# Maturing an Antibody Fv Against an Anti-Sigma Factor Antagonist

The target is an anti-sigma factor antagonist from Alphaproteobacteria, possibly one domain of the full protein.

Target sequence: MGIQAVQHAVSERQGVTIVALQGDIDLECSIEARRLLLGAVEGSDRIVVDLSGVTLLDSSGVASLLEAFQAARRDGKPFVLAAVGDQAYRVLRLARLDSVFDMAGTVEAGIRQARQA

Starting antibody Fv, heavy and light variable domains: VH: QVQLQQSGGGSVKPGGSLKLSCSASGFDVSENSMSWVRQTPEKRLEWVASMNVYGHIDYPDTVKGRFTISRDTVKNIVYLQMSSLRSEDTAMYYCVRSGGGLHYWGQGTTVTVSS VL: DVLLTQTPLSLPVSLGEQASISCRSSQSLVLGGVVNPLEWYLQKPGQSPKLLIYKNTINLSGVPDRFSGSGSGTDFTLKISRVEAEDLGIYYCFQGFTPPKTFGGGTKLEIK

Here is the predicted structure of the unmutated complex.
Amino acid sequence: MGIQAVQHAVSERQGVTIVALQGDIDLECSIEARRLLLGAVEGSDRIVVDLSGVTLLDSSGVASLLEAFQAARRDGKPFVLAAVGDQAYRVLRLARLDSVFDMAGTVEAGIRQARQA
Amino acid sequence: QVQLQQSGGGSVKPGGSLKLSCSASGFDVSENSMSWVRQTPEKRLEWVASMNVYGHIDYPDTVKGRFTISRDTVKNIVYLQMSSLRSEDTAMYYCVRSGGGLHYWGQGTTVTVSS
Amino acid sequence: DVLLTQTPLSLPVSLGEQASISCRSSQSLVLGGVVNPLEWYLQKPGQSPKLLIYKNTINLSGVPDRFSGSGSGTDFTLKISRVEAEDLGIYYCFQGFTPPKTFGGGTKLEIK
Repeated sequence: MGIQAVQHAVSERQGVTIVALQGDIDLECSIEARRLLLGAVEGSDRIVVDLSGVTLLDSSGVASLLEAFQAARRDGKPFVLAAVGDQAYRVLRLARLDSVFDMAGTVEAGIRQARQA
Repeated sequence: QVQLQQSGGGSVKPGGSLKLSCSASGFDVSENSMSWVRQTPEKRLEWVASMNVYGHIDYPDTVKGRFTISRDTVKNIVYLQMSSLRSEDTAMYYCVRSGGGLHYWGQGTTVTVSS
Repeated sequence: DVLLTQTPLSLPVSLGEQASISCRSSQSLVLGGVVNPLEWYLQKPGQSPKLLIYKNTINLSGVPDRFSGSGSGTDFTLKISRVEAEDLGIYYCFQGFTPPKTFGGGTKLEIK
């Protein structure tokens, strides 16, 4: 089957669920990334997505992040993108989503932000 | 406890310059979106500068090229450098921590631009 | 630019009355098929503005439940079910998602 698994880790710190993604988040991984992120939003009160390990984010990866963000927003759950790399940030900025997402420079800052919200 | 303490306001003639300061405590300015918002004598609120956690800076056209937001992350201070001031820049200037679900305004500092 | 138009400009009320303040956006505040919520602020006399409602409908901690936000797309409303003296001041709506970030013109809530 053509669905590509996404490299990830899920952990919890201080009541915040951290979803760490690794590698390229593109069309091949987007279905699994979407399911992972939506599952984390459903099962958690506060979410930080650690993007420090993401090397490529394309439009399908952006769509997965946006859908999870919208799900979190509907339920009043903090959803913070943390440690966004240069390529991923540039993609988000070109799509004007850097003003839409709650963003933090580090995972630690993201956790503080998510706990305060 | 989050606090924003502002200073640097005053009176200046048209064409003059002022630098506003906003000293933050209880959080790091490098980890938060910071903005400057002014309130005119007519009580209108206007956004005039923002800097996000990645250092992206944005201004409205009304002040672009004349105002500069900056920060000192060691001293935990946000600045607004204002130059080529005009009478319509007369306002109460607020430093604001914006973004996420947290939102704090400083006490404001008055800038008066008059002949 | 997103223009936020508030009505009325002045809203005289008696204590205990309901108050309703409108904010209309010149552009839809919809993101990905979901309404982009806006914020509501209250500025009491002599004070800095204070955030009341985040994401259109969420009261900040400490904000009484007599305040409620609603609306979608281009039309948003702030309601105060029973006005108290501490509610008097100027109310502003705000959008910070689409640069330039913009405020509504304000609605002064005052005693008849």

Every structure and binding effect described here is computed, not measured. Residues are numbered sequentially along each chain. Each candidate is built from the reference, the best design so far, and compared with it.

## Light L31D/N36S

This candidate carries two edits in the first light-chain loop, CDR-L1: leucine to aspartate at 31 and asparagine to serine at 36. Against the target, the L31D/N36S variant is predicted to perform worse than the reference, so the starting design stays in place.

In the reference, light L31 lightly touches target L66 and L97, while light N36 grazes target R73. The model finds no reliable placement for the edited binder, so the new contacts are unknown. A plausible inference is that a charged aspartate sits poorly beside two greasy leucines. The edits come together, so the share owed to N36S stays open.

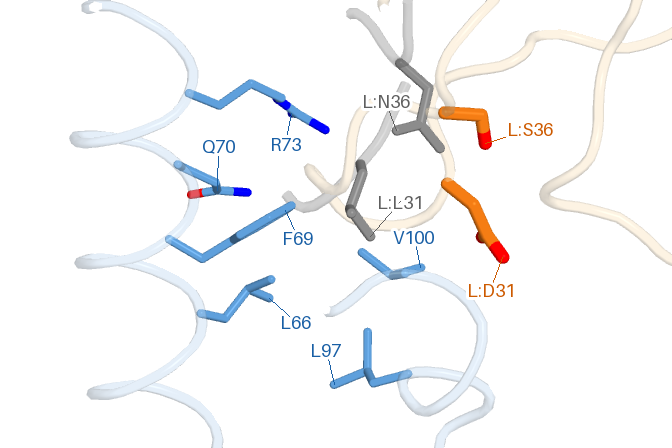
Light L31D and N36S laid onto the earlier design's pose, near target L66, L97 and R73; the old side chains are gray, the new ones orange and the target's residues blue. Only one of the repeated predictions is pictured each time, with dashes for its possible hydrogen bonds; the discussion ignores those that don't recur across predictions.

## Heavy E31M/Y54R, light L31D

Here heavy E31 in CDR-H1 becomes methionine, heavy Y54 in CDR-H2 becomes arginine, and light L31 becomes aspartate. The binder with these three edits is predicted to underperform the reference by a wide margin. The reference is unchanged.

Before the edits, heavy E31 packs against target A109 and forms a salt bridge with target R112. Heavy Y54 packs against target V84, Y89 and M103, and its side chain hydrogen-bonds to the backbone of V84 and A104. Light L31 makes only its slight leucine contacts. No trustworthy pose emerges afterward. One likely cost is the salt bridge, since uncharged methionine cannot pair with R112, but the candidate does not separate the three edits.

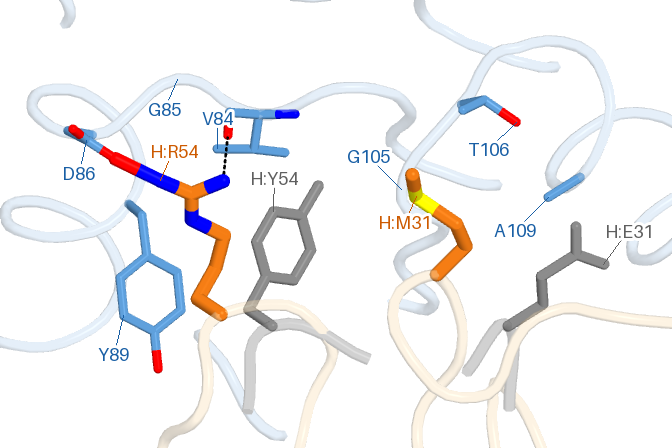
Heavy Y54R and E31M, with target V84, Y89 and A109 among the residues drawn.

## Light G32Q

A single edit replaces glycine with glutamine at light position 32, in CDR-L1. G32Q in the light chain: likely a better binder than the reference. It is carried forward and becomes the new reference.

Glycine has no side chain, and at this position it shows no steady contact with the target. Glutamine reaches target V62, L66 and L97, though only lightly. The gain may come from the added side chain supplying contact where there was none. Because nothing else changes, the predicted improvement belongs to this edit, even if such faint contacts explain it only in part.

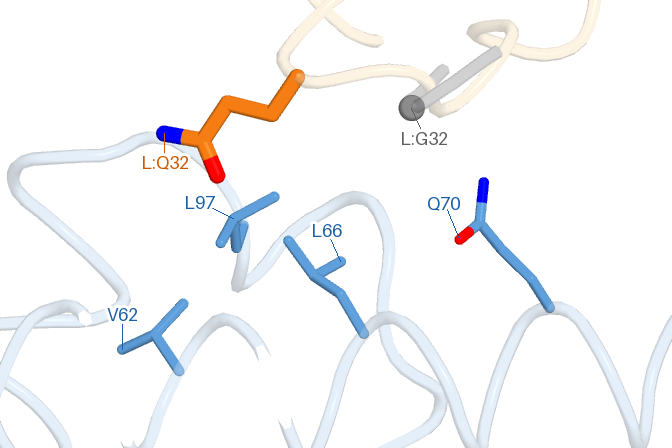
Light G32Q near target V62, L66 and L97.

## Heavy D58E, light V34N

This candidate lengthens an acid in CDR-H2, heavy D58 to glutamate, and swaps valine for asparagine at light 34 in CDR-L1. Judged against the reference, the D58E/V34N variant's predicted hold on the target is far looser. Neither edit is kept.

In the reference, heavy D58 forms a salt bridge with target R93, and light V34 packs against target L66. The edited complex has no dependable pose, so it is unclear whether glutamate keeps its charge pairing. At light 34, polar asparagine is probably a weaker partner for oily L66 than valine is. That is an inference, and the blame cannot be divided between the chains.

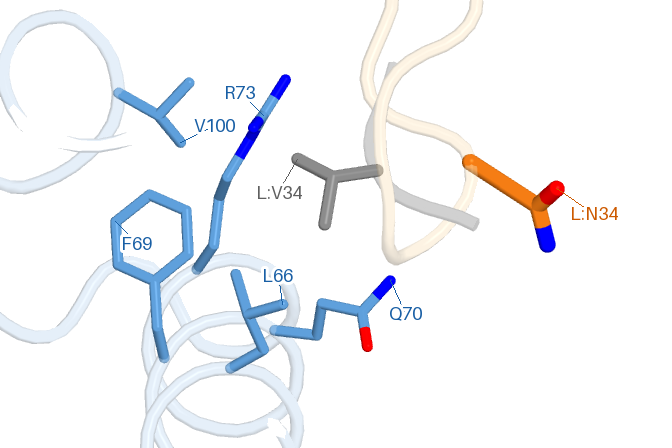
Light V34N laid onto the earlier design's pose, near target L66, F69 and Q70.

## Heavy N52D, light G96T/F97Y

Three edits arrive together: asparagine to aspartate at heavy 52 in CDR-H2, and, in CDR-L3, glycine to threonine at light 96 and phenylalanine to tyrosine at light 97. N52D/G96T/F97Y likely makes the binder tighter than the reference. All three edits join the new reference.

Heavy D52 keeps the hydrogen bond to target Y89 that N52 had, but brings a negative charge close to target D98, which is a possible liability. Light T96 gains a backbone hydrogen bond to target S99, where G96 made only slight contact. Light 97 shifts from packing on target V100 to packing on and hydrogen-bonding with target R96. Tyrosine's polar hydroxyl may help it suit that arginine.

There are losses too: light G33 and V35 give up backbone hydrogen bonds to target Q70 and R73, and light K55 no longer packs on R73. The prediction favors the set without crediting any one member.

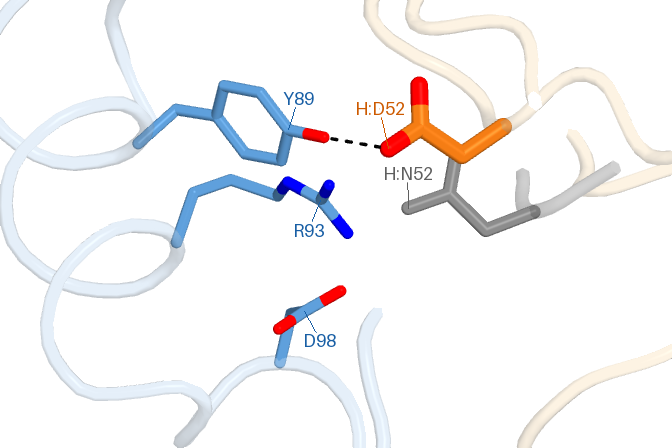
Heavy N52D near target Y89, R93 and D98.

## Heavy H56G/G100I, light V35I

Heavy H56 in CDR-H2 becomes glycine, heavy G100 in CDR-H3 becomes isoleucine, and light V35 in CDR-L1 becomes isoleucine. Against the target, this variant is predicted to perform worse than the reference, which remains as it was.

Heavy H56 packs on target Y89 and R93 and hydrogen-bonds to R93; glycine leaves only faint contact with both. Heavy I100 still touches target D102 lightly and adds a brush with Q113. Light I35 keeps the packing on target V100 and extends it to F69, while heavy D52 gains a salt bridge with R93. Losing the histidine side chain is a reasonable suspect, as these gains do not rescue the candidate, but the edits are not tested apart.

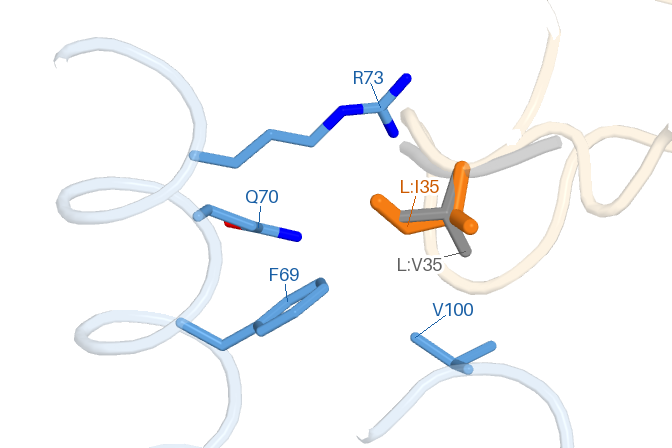
Light V35I near target F69, Q70, R73 and V100.

## Light V34F

One edit puts phenylalanine in place of valine at light 34, in CDR-L1. The binder with V34F is predicted to underperform the reference, and valine stays.

Valine packs on target Q70. Phenylalanine keeps that contact and adds packing on target L66, yet light Y97 loses its hydrogen bond to target R96. The larger ring may fit at the expense of its surroundings, though this is only an inference. Since the edit stands alone, the predicted loss is its own: more packing at one residue does not guarantee a better interface.

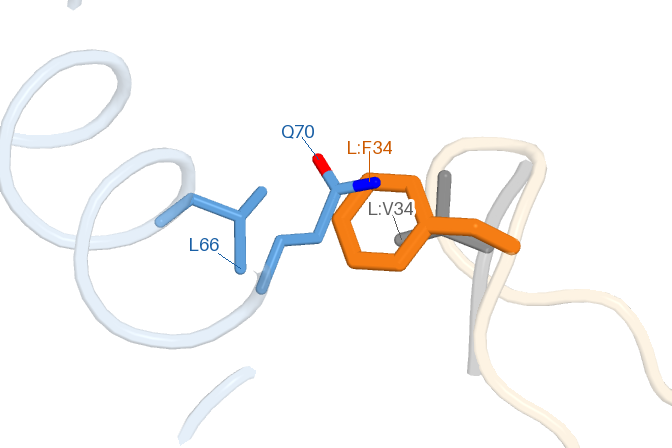
Light V34F near target L66 and Q70.

## Heavy Y54F, light V34A

This candidate removes a hydroxyl from CDR-H2, heavy Y54 to phenylalanine, and trims light V34 in CDR-L1 to alanine. Y54F/V34A in the binder: likely a far poorer binder than the reference. Neither edit advances.

The side chain of heavy Y54 hydrogen-bonds to the backbone of target V84 and packs on V84, Y89 and M103. Light V34 packs on target Q70. The edited complex yields no pose firm enough to list contacts. Phenylalanine keeps the ring but lacks the hydroxyl, so it cannot make that side-chain hydrogen bond, which probably contributes to the loss. The smaller alanine may matter as well.

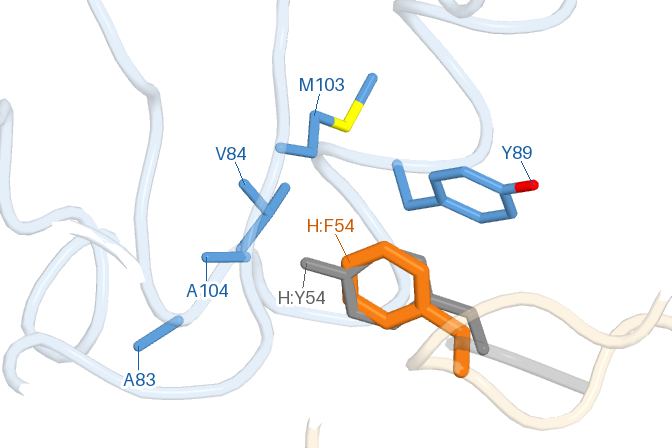
Heavy Y54F near target V84, Y89, M103 and A104.

## Light V35I/I58D

Two light-chain edits are combined: valine to isoleucine at 35 in CDR-L1, and isoleucine to aspartate at 58 in CDR-L2. Judged against the reference, the V35I/I58D variant's predicted hold on the target is far firmer. Both edits enter the new reference.

Light I35 packs on target V100 just as V35 did. The clearer change is at 58, where isoleucine only grazes target R73 while aspartate packs on it and forms a salt bridge. Light K55 also regains packing on R73. The likely reason is opposite charge, a negative aspartate meeting a positive arginine, although the pairing with V35I keeps the credit from being exclusive.

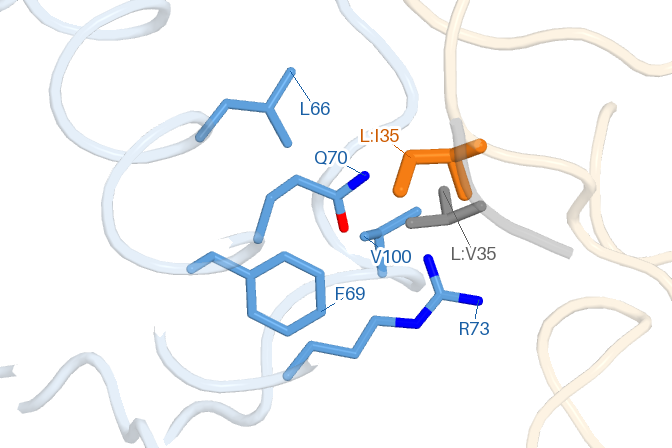
Light V35I near target L66, F69, R73 and V100.

## Heavy H56M, light K55Y/T98Y

Heavy H56 in CDR-H2 becomes methionine, and tyrosine replaces both light K55 in CDR-L2 and light T98 in CDR-L3. H56M/K55Y/T98Y likely makes the binder looser than the reference, so the reference holds.

Methionine still packs on target Y89 and R93 but loses histidine's hydrogen bond to R93. Light Y55 reproduces every listed contact of K55: packing on target F69, R73 and V100, a backbone hydrogen bond to R73, and a side-chain hydrogen bond to the backbone of V100. Light Y98 adds packing on target R96.

Elsewhere, heavy D58 gains a salt bridge with R93 and light L31 packs on V100, while light Q32 loses its packing on L97 and light Y97 its hydrogen bond to R96. The lost polar contacts may outweigh the gains, but the contacts do not settle the matter.

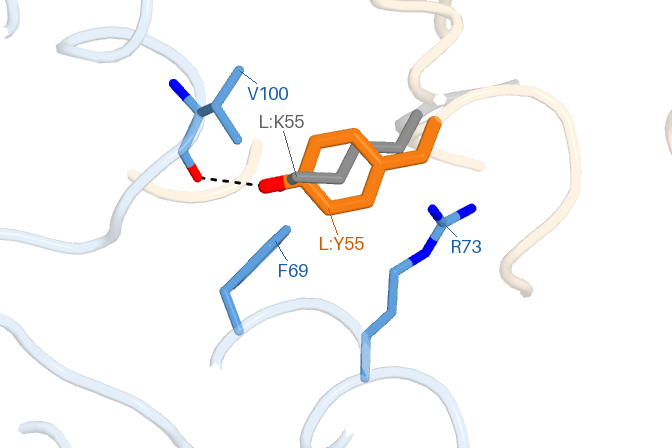
Light K55Y near target F69, R73 and V100.

## Heavy Y54F, light L31D/K55W

Phenylalanine replaces heavy Y54, aspartate replaces light L31, and tryptophan replaces light K55. Against the target, this variant is predicted to perform far worse than the reference, and none of its edits is retained.

In the reference, heavy Y54 hydrogen-bonds through its side chain to the backbone of target V84 and A104, and packs on V84, Y89, M103 and G105. Light L31 now packs on target R96 and L97. Light K55 has the same broad contacts with F69, R73 and V100. The model gives no settled arrangement for the replacements. Phenylalanine's missing hydroxyl is again a probable cost, but three changes at once leave its share unknown.

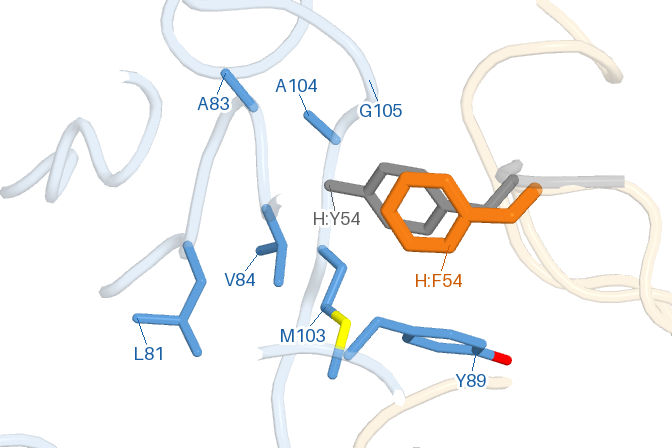
Heavy Y54F, with target V84, Y89, M103 and A104 among the residues drawn.

## Light D58F/Y97K

Both edits are in the light chain: aspartate to phenylalanine at 58 in CDR-L2, and tyrosine to lysine at 97 in CDR-L3. The binder with D58F/Y97K is predicted to underperform the reference by a large margin. The reference stands.

Light D58 packs on target R73 and forms a salt bridge with it; phenylalanine only skims that residue. Light Y97 packs on and hydrogen-bonds with target R96, whereas K97 retains just a backbone hydrogen bond there. New packing by light I35 on L66 and light P99 on R96 does not compensate. The loss of negative charge opposite R73 is a likely factor, with the lysine's contribution unresolved.

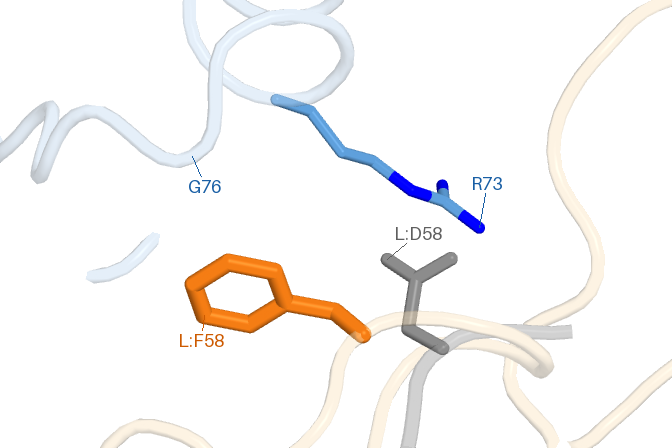
Light D58F near target R73 and G76.

## Light V34Q/I35L/D58N

Three light-chain edits come together: valine to glutamine at 34, isoleucine to leucine at 35, and aspartate to asparagine at 58. V34Q/I35L/D58N in the binder: likely a far poorer binder than the reference, which is kept.

Light 34 touches target L66 and Q70 only faintly before and after. Light L35 retains packing on V100 and adds L66. Light N58 still packs on and hydrogen-bonds to target R73, but it is neutral, so the salt bridge is gone. That missing charge is the plainest candidate for the cause, though the other edits may contribute.

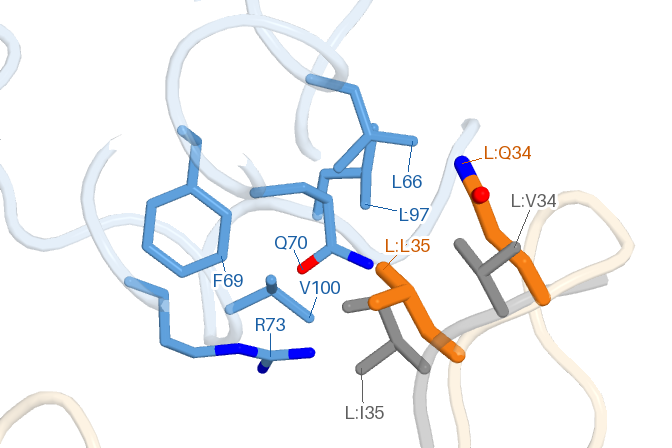
Light I35L and V34Q, with target L66, Q70 and V100 among the residues drawn.

## Light Q32L/D58Q

Leucine replaces glutamine at light 32, and glutamine replaces aspartate at light 58. Judged against the reference, the Q32L/D58Q variant's predicted hold on the target is far looser. Neither edit is adopted.

At 32, both side chains pack on target L66 and L97, so the listed contacts show no loss. At 58, aspartate's packing and salt bridge with target R73 shrink to a slight touch. Glutamine is polar but uncharged, which probably makes it a poorer partner for arginine. Q32L cannot be cleared, since it is never separated from D58Q here.

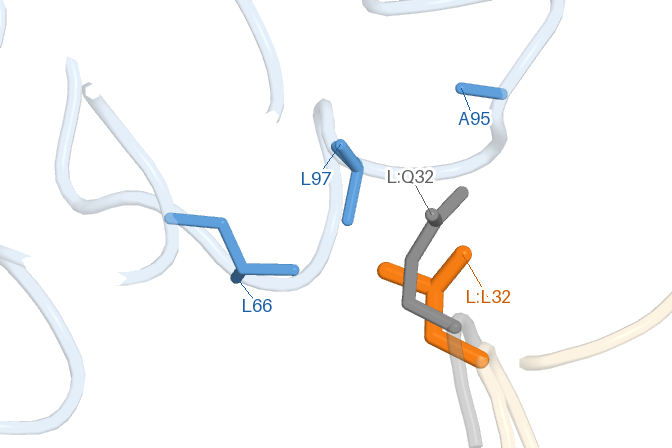
Light Q32L near target L66, A95 and L97.

## Light Q32L/V34Q/K55E

This candidate places leucine at light 32, glutamine at light 34 and glutamate at light 55. Q32L/V34Q/K55E likely makes the binder looser than the reference, so no edit is carried over.

Light L32 keeps packing on target L97 but not L66. Light Q34 gains packing on L66 and a hydrogen bond to Q70. Light E55 trades K55's contacts with F69, R73 and V100 for one hydrogen bond to Q70. Heavy G26 and G100 gain backbone hydrogen bonds to Q116 and D102, and light I35 packs on L66. Giving up the broad contact at 55 may outweigh these additions, but the combination prevents a firm assignment.

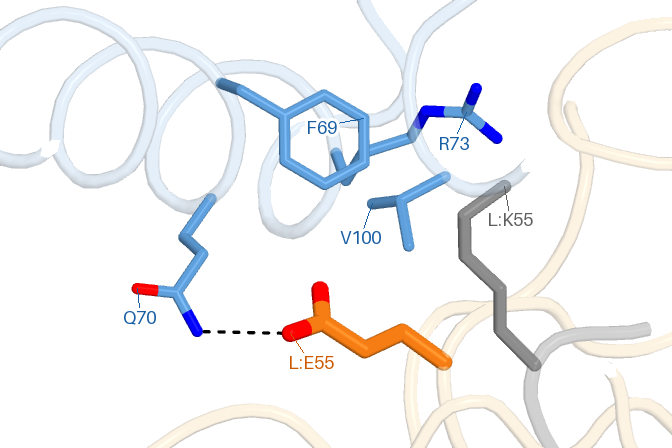
Light K55E near target F69, Q70, R73 and V100.

## Heavy E31D/G100S

Aspartate replaces glutamate at heavy 31 in CDR-H1, and serine replaces glycine at heavy 100 in CDR-H3. Against the target, the E31D/G100S variant is predicted to perform on par with the reference, which is therefore retained.

Heavy D31 keeps the packing on target A109 and the salt bridge with R112, and adds a backbone hydrogen bond to Q113. Heavy S100 hydrogen-bonds to D102 and to the backbone of V100, where glycine made only slight contact with D102. Preserving the negative charge at 31 probably helps hold the level. Why the extra hydrogen bonds bring no predicted gain is not clear from the contacts.

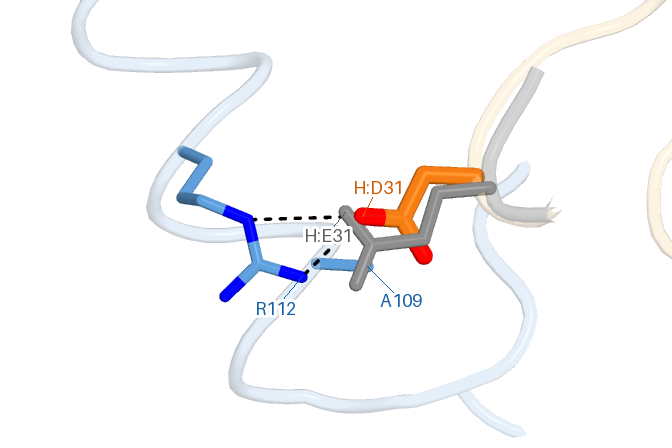
Heavy E31D near target A109 and R112.

## The best design

The overall best is the reference established by light V35I/I58D. Relative to the start, it carries heavy N52D and light G32Q, V35I, I58D, G96T and F97Y. It is predicted to bind far better than the starting design.

Final heavy and light variable domains: VH: QVQLQQSGGGSVKPGGSLKLSCSASGFDVSENSMSWVRQTPEKRLEWVASMDVYGHIDYPDTVKGRFTISRDTVKNIVYLQMSSLRSEDTAMYYCVRSGGGLHYWGQGTTVTVSS VL: DVLLTQTPLSLPVSLGEQASISCRSSQSLVLQGVINPLEWYLQKPGQSPKLLIYKNTDNLSGVPDRFSGSGSGTDFTLKISRVEAEDLGIYYCFQTYTPPKTFGGGTKLEIK

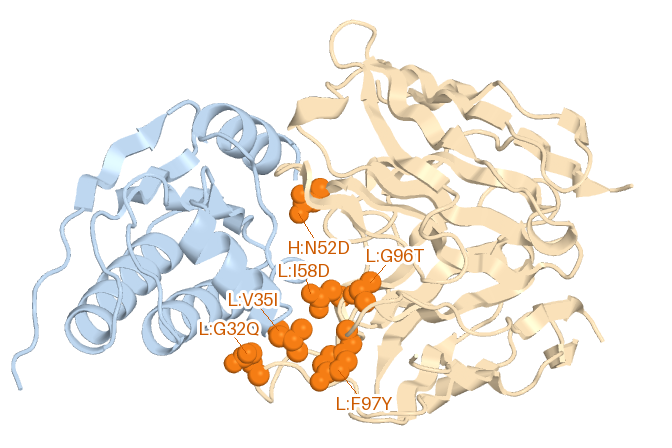
The whole final complex, with the target pale blue, the binder pale orange and the side chains that differ from the start shown as orange spheres.

## What this target wants from a binder

The predictions favor a negative side chain at light 58, facing target R73. Aspartate arrives with a large predicted gain, and phenylalanine, asparagine and glutamine all appear in candidates predicted to be much poorer, though always beside other edits. Heavy 31 also seems to want an acid near target R112: aspartate holds level in its pair, while methionine belongs to a trio predicted to be far weaker.

Heavy 54 favors tyrosine, whose ring packs on the target and whose hydroxyl can hydrogen-bond to its backbone. Arginine and phenylalanine there occur only in combinations predicted to be far poorer. Heavy 56 favors histidine near target Y89 and R93; glycine and methionine both accompany predicted losses.

On the light chain, glutamine at 32 has clear support as a single edit over glycine, while leucine there remains unproven. Valine suits 34: phenylalanine alone is predicted to weaken binding, and alanine, asparagine and glutamine appear only in losing sets. Leucine at 31 looks preferable to aspartate beside the target's leucines, and lysine at 55 is the safer choice over tyrosine, tryptophan or glutamate. Tyrosine at 97 suits target R96 better than lysine appears to, again with shared credit.

What to avoid, then, is removing negative charge opposite the target's arginines, placing charge against its leucines, or assuming that more contacts mean a better predicted result. Several losing candidates gain contacts, so the predictions favor judging the whole interface over any single addition.